Ranking minibinder variants against a DUF305 protein

The target is a DUF305 domain-containing protein from Acrocarpospora. Its site consists of two helical stretches and a neighbouring loop, which a 73-residue minibinder meets with its first and third helices.

Target sequence: MRRAAIAVILSVLVAGCAKPDPPAAAEPVVSSTFNATDVAWLQLLIPMTEQALALLGSAPQRTSNAQVIQLAATMNGEHTAQLTQLRELLRRAGVPETDIHDGHDLPGIVTPDDLLIVNKTTGATFDRLFAEHVSDYLRQSVLVAKGEQTSGADRETKAFAVTMAKARTDELAELTKNGWL

Starting binder: SREERLESIFNFYLKLALIGVKELAAKGGDTEEFKKQIAEVEKMKDEAKTAEEVKKAFSKAGRLYQKIDKALQ

The predicted pose of the binder on its target:
């Protein structure tokens, strides 16, 4: 019963990488269940969420407003868990994360410059800037999640976009209820 | 590369902008200026030669989609 179908396959591989694949490297390799919309959504939402977490983490040191501190703590926990899932989905799609450091030209991103400005403020000034940036982030993240729901292909990614958008919509309603918007 | 990933996000926003213009037209909304801005953003991406120019086109596509969504509300 010696079936020897093993060694031959291994030798095909090769080593033939004399040159990187220059023309084919224009687009990332996407797994069979993911389309370009899934990948772009994940690549956008990861840095958006990372930058927002930096802002959320600053609140206890900048304000004594209990409602701001509590909202920041709740969102920090929820958005950290969401970020873990976004990274897992992107990893399963087989493409690398993006590194978007573009400041305030990108809708919904809390930029490094935004963080520098906000982190020089305290009290009511901090609370106002915090609410403005958090609401912009939440609105944009819900908006682009609608795009993933409409045009994505991967079932788990689309289902996560629904769940995440619902949670972030509820957080945006909390900001409105408390008079921050 | 970074440029390839930024172009992916550009194409994402452009696709959503085009879908949004179709929806706005179906509701009887005014789409002429948005169609003009989509064409300008496409030209900007097609003429982009540096990572910075690609980044500017990506940013404008994102802001354009945001404006179109606001008009749909």

All structures and binding outcomes here are computed predictions, not measurements. Each variant is made from the reference, the best design so far, and its mutations carry forward only if it becomes the new reference. Residues belong to the binder unless marked as the target's.

1. Q: Which is predicted to bind more strongly, the E4N/F58Y/G62E variant or the reference?

A: The reference, by far. In it, F58 rests on target L106, G62 grazes target P107, and E4 has no lasting contact. The variant cannot be placed reliably. Larger, more polar side chains may crowd the loop, but no mutation is isolated.

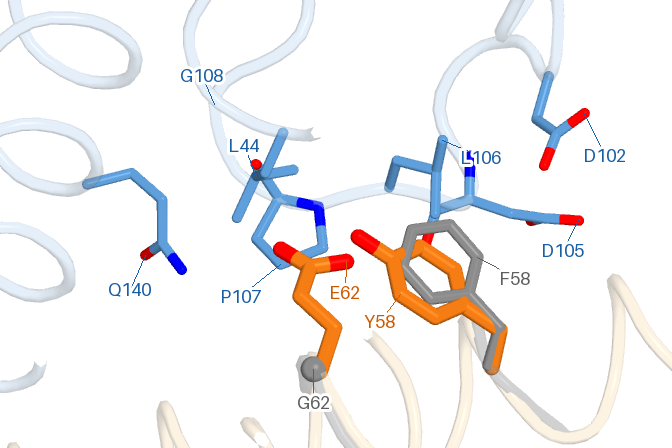
F58Y and G62E laid onto the reference pose near target L106 and P107, with old side chains gray, new ones orange and target residues blue. Throughout, dashed lines are the polar contacts of just the one model drawn; the text follows the consensus of the predictions, so the two can differ.

2. Q: Does E4D/L16W compromise recognition of the target?

A: Yes, predicted recognition is compromised. Position 4 stays out of steady contact. L16 touches target G147, while tryptophan also reaches target T37, T150 and S151. The wider contact does not explain the loss, though the bulky ring may fit awkwardly.

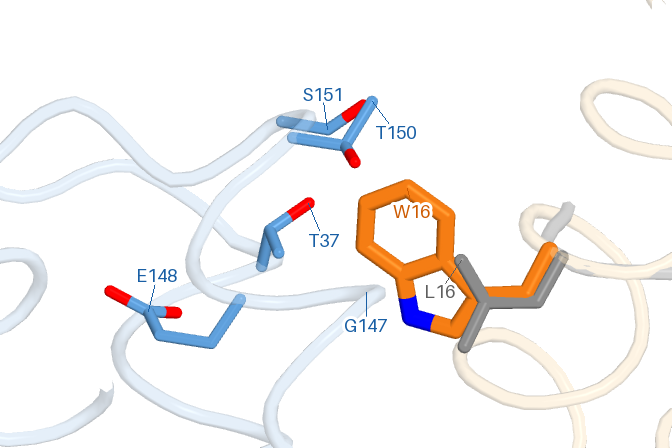
L16W beside target T37, G147, T150 and S151.

3. Q: How should Y13T be ranked against the reference?

A: Far below it in predicted binding. Y13 lies against target L44 and V144 and hydrogen-bonds to target Q140. With threonine, no dependable complex emerges, suggesting it is too short to cover this hydrophobic patch.

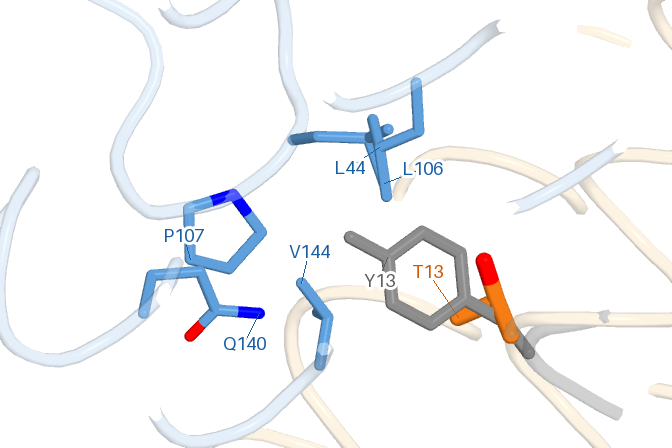
Y13T near target L44, Q140 and V144.

4. Q: Where does I9Y/Y13A/D69V land relative to the reference?

A: Far below it, with no trustworthy modelled pose. In the reference, I9 meets target Q43, L44 and I100, and D69 meets target L143. Losing the Y13 ring again is a plausible cause, although the other mutations may contribute.

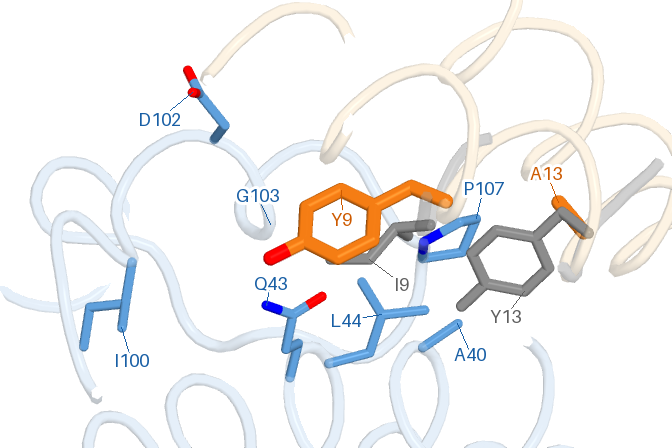
I9Y and Y13A near target Q43, L44 and I100.

5. Q: Is predicted binding stronger or weaker with K55H/F58V/G62V?

A: Neither; about equal. Position 55 trades a salt bridge with target D102 for a hydrogen bond to the target's D105 backbone. V58 still touches target L106, and V62 settles on target P107. S59 and R63 lose their bonds to that backbone, so gains and losses may cancel.

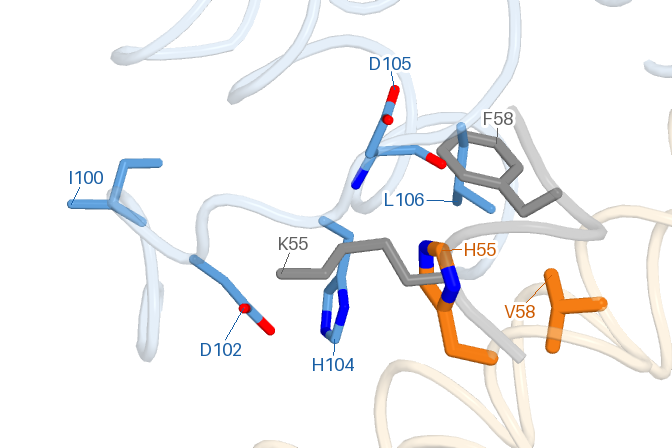
K55H and F58V beside target D102, D105 and L106.

6. Q: How does D69Q alter the interaction with the target?

A: It leaves the predicted interaction essentially unaltered. Glutamine keeps the contact with target L143 and hydrogen-bonds to target K146, while S8 gains a bond to target Q43. Such bonds may do little more than replace bonds to water.

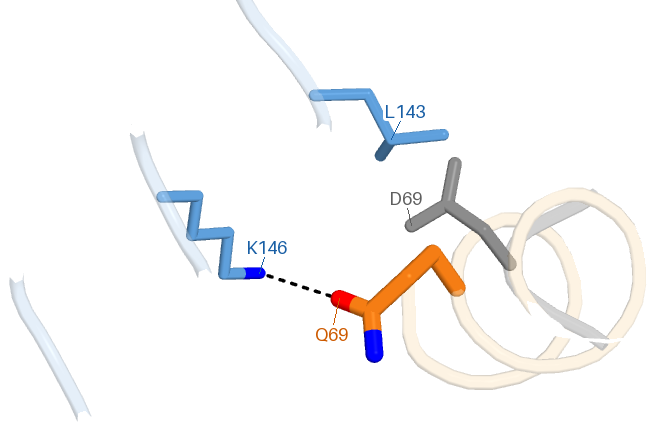
D69Q beside target L143 and K146.

7. Q: Which is expected to bind more strongly, R5H/I19W/R63N or the reference?

A: Neither; they look equivalent. H5 keeps arginine's contacts with target Q43 and T98 and hydrogen-bonds to the former, and W19 reaches target T150. N63 gives up a salt bridge and backbone bond with target D105, perhaps offsetting those additions.

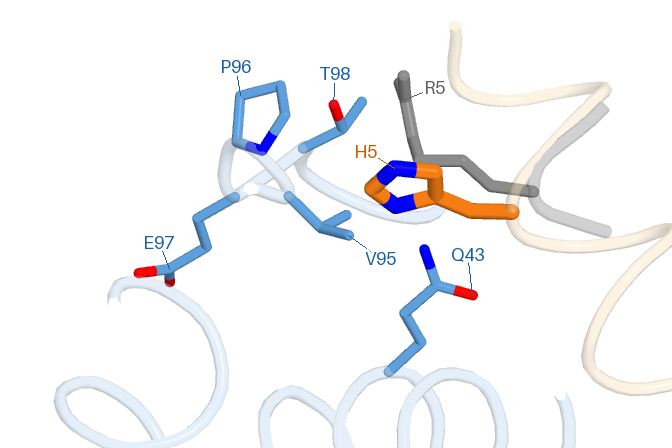
R5H near target Q43 and T98.

8. Q: Does R5Y compromise recognition of the target?

A: No, predicted recognition improves greatly, and this variant becomes the reference. Tyrosine lies against target Q43 and T98, as arginine does. S8 gains a bond to target Q43, but so it does in variants 6 and 7, so contacts alone do not explain the gain. A large, rigid, uncharged ring may fit better than arginine or histidine.

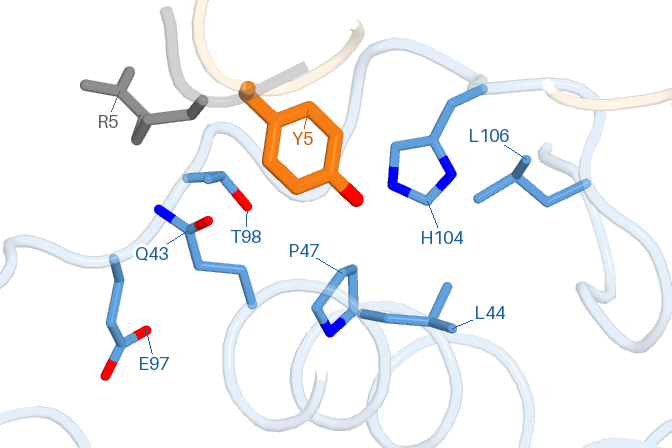
R5Y among target Q43, L44, P47 and T98.

9. Q: How should Y13I/L16T/R63M be ranked against the reference?

A: Below it in predicted binding. T16 and M63 retain contact with target G147 and P107, respectively. I13 touches target L106 in place of target L44, V144 and Q140, making the missing ring the likeliest cause.

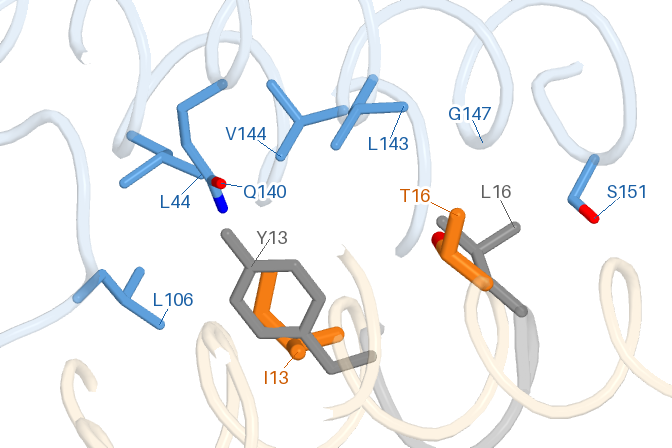
Y13I and L16T near target L44, L106, V144 and G147.

10. Q: Where does K55H/Y65L land relative to the reference?

A: Far below it, as modelled. H55 gains a hydrogen bond to target H104, and L65 still meets target L143, but I9 loses target Q43 and Q66 loses target L143. Since variant 5 tolerates K55H, suspicion falls on Y65L.

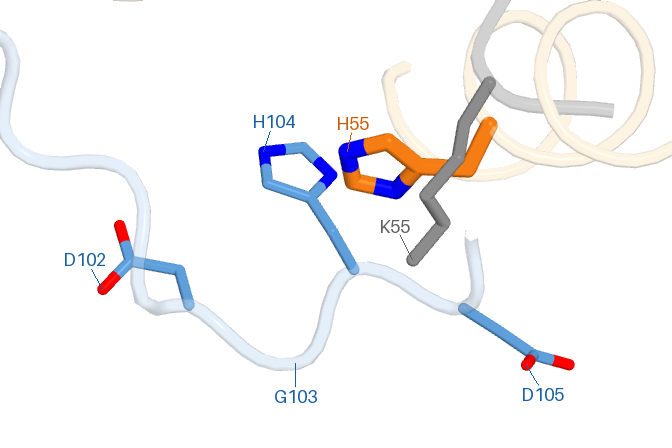
K55H beside target G103 and H104.

11. Q: Is predicted binding stronger or weaker with F12R/K55T/G62M?

A: Much weaker, and the binder's placement is uncertain. F12 nestles among target T37, A40, W41, L44 and V144, whereas K55 and G62 only skim the target. A charge in that largely hydrophobic pocket is probably costly, though the mutations are not separated.

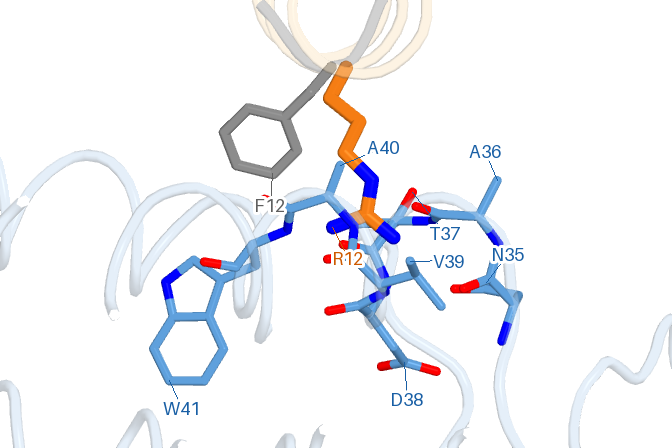
F12R laid onto the reference pose near target T37, A40 and W41.

12. Q: How does F12W/L16T/R63L alter the interaction?

A: The predicted interaction is sharply diminished, leaving no reliable structure to inspect. Tryptophan is aromatic but may be too large for the pocket that holds F12. The changes at L16 and R63, which touch target G147 and P107, could also matter.

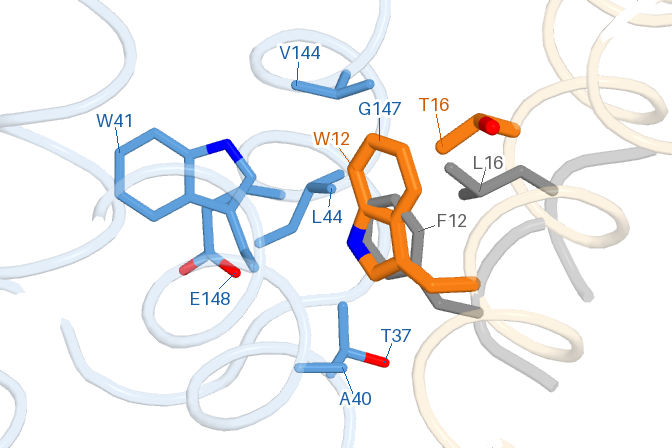
F12W and L16T near target W41, L44, V144 and G147.

13. Q: Which is expected to bind more strongly, F12S/K55Q/D69W or the reference?

A: The reference, by a wide margin; the variant finds no convincing pose. Serine presumably leaves the F12 pocket unfilled, and tryptophan cannot keep the salt bridge D69 now makes with target K146. Either could hurt.

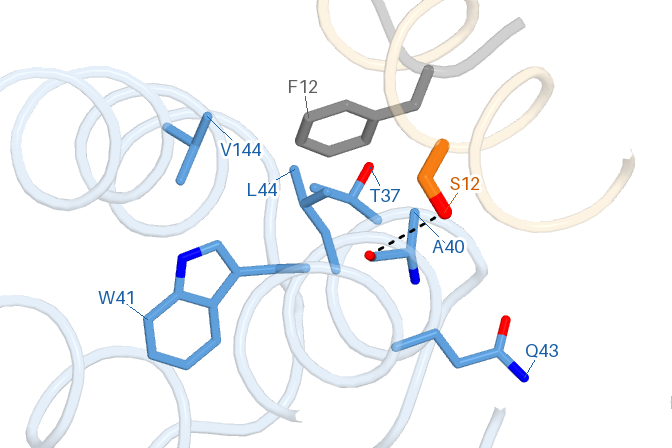
F12S among target T37, A40, W41, L44 and V144.

14. Q: Does Y65L alone compromise recognition?

A: Yes, predicted recognition is severely compromised, enough to account for variant 10. Leucine still touches target L143, but S8 and I9 lose target Q43 and S59 loses its bond to the target's D105 backbone, while other contacts form. Tyrosine may help set how both binder helices sit.

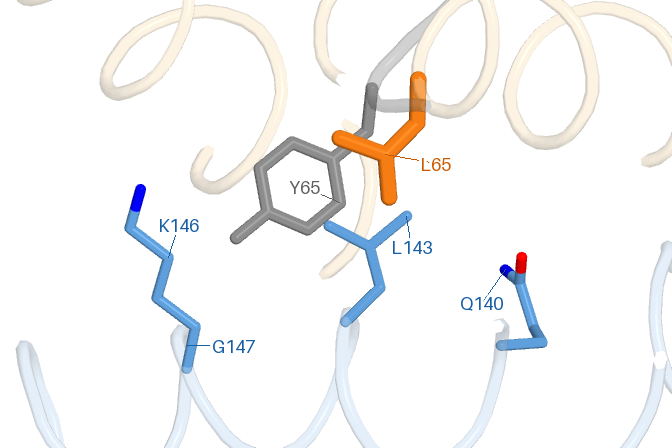
Y65L beside target L143, K146 and G147.

15. Q: How should L6F/L16H/K55Q be ranked against the reference?

A: Above it in predicted binding, so all three mutations carry forward. F6 reaches target I100, where leucine has no steady contact. H16 stays against target G147 and adds hydrogen bonds, to that backbone and to target S151, that a leucine side chain cannot make. Q55 only brushes the loop. F6 and H16 are plausible contributors, but neither is tested alone.

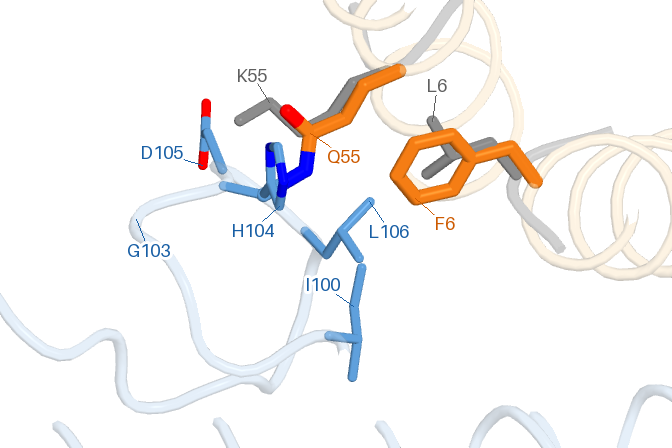
K55Q and L6F near target I100, H104, D105 and L106.

16. Q: Where does R2S/F12L/Q55A land relative to the reference?

A: Far below it, and the modelled pose shifts. S2 loses the salt bridge with target D102, and position 55 remains marginal. L12 keeps target G147 but loses target T37, A40, W41 and V144, suggesting that hydrophobicity alone cannot replace the phenyl ring.

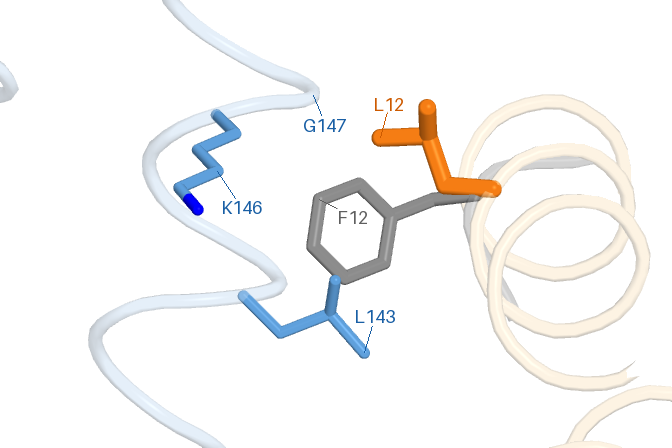
F12L near target L143, K146 and G147, with the old binder laid onto the new pose.

17. Q: Is predicted binding stronger or weaker with Y13W/F58S?

A: Stronger, and this variant becomes the reference. W13 covers target L44 and V144 without tyrosine's bond to target Q140, so aromatic bulk seems to matter more than the hydroxyl. F58 has no steady contact by this stage, whereas S58 hydrogen-bonds to target H104, which I9 and S59 now also touch. Either mutation, or both, may be responsible.

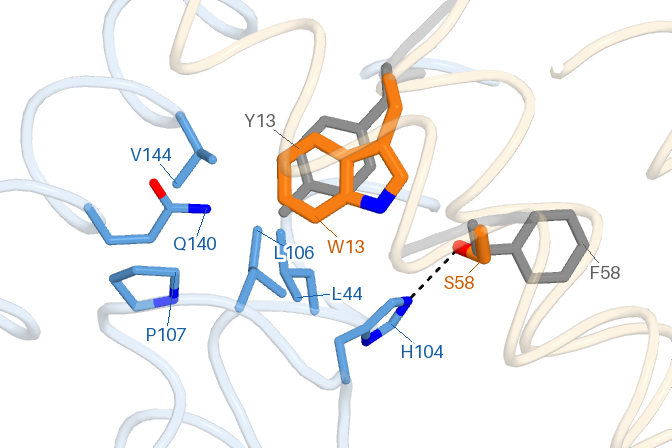
Y13W and F58S near target L44, H104, Q140 and V144.

18. Q: How does S59P/R63N alter the interaction?

A: The predicted interaction is diminished. Both positions lose hydrogen bonds to the target's D105 backbone, and the R63 salt bridge goes too, as does the S58 bond to target H104. Variant 7 tolerates R63N in another setting, so proline disturbing the third helix may be part of the cause.

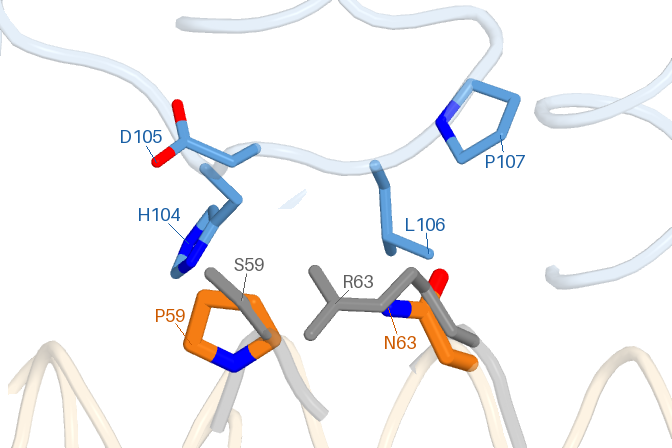
S59P and R63N beside target H104, D105, L106 and P107.

The best design overall is variant 17, which carries R5Y, L6F, Y13W, L16H, K55Q and F58S. Its interface is confidently modelled, and it is predicted to bind far better than the start.

Final binder: SREEYFESIFNFWLKHALIGVKELAAKGGDTEEFKKQIAEVEKMKDEAKTAEEVQKASSKAGRLYQKIDKALQ

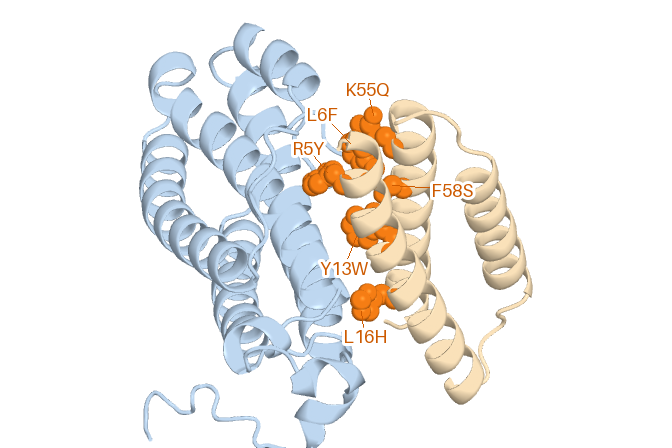
The final complex, with the target pale blue, the binder pale orange and side chains that differ from the start as orange spheres.

The predictions favor an aromatic face on the binder's first helix: tyrosine at 5 against target Q43, phenylalanine at 12 beside target A40 and W41, and tyrosine or tryptophan at 13 over target L44 and V144. Phenylalanine at 6 near target I100 and histidine at 16 near target G147 and S151 are favored as part of a group.

On the third helix, they favor Y65 against target L143, and polar residues, including S58, S59 and R63, along the target loop around H104 and D105. They disfavor replacing F12, shrinking position 13, leucine at 65 and probably proline at 59, although the evidence at 12 and 59 comes only from combined mutations. Extra contacts alone do not ensure better predicted binding.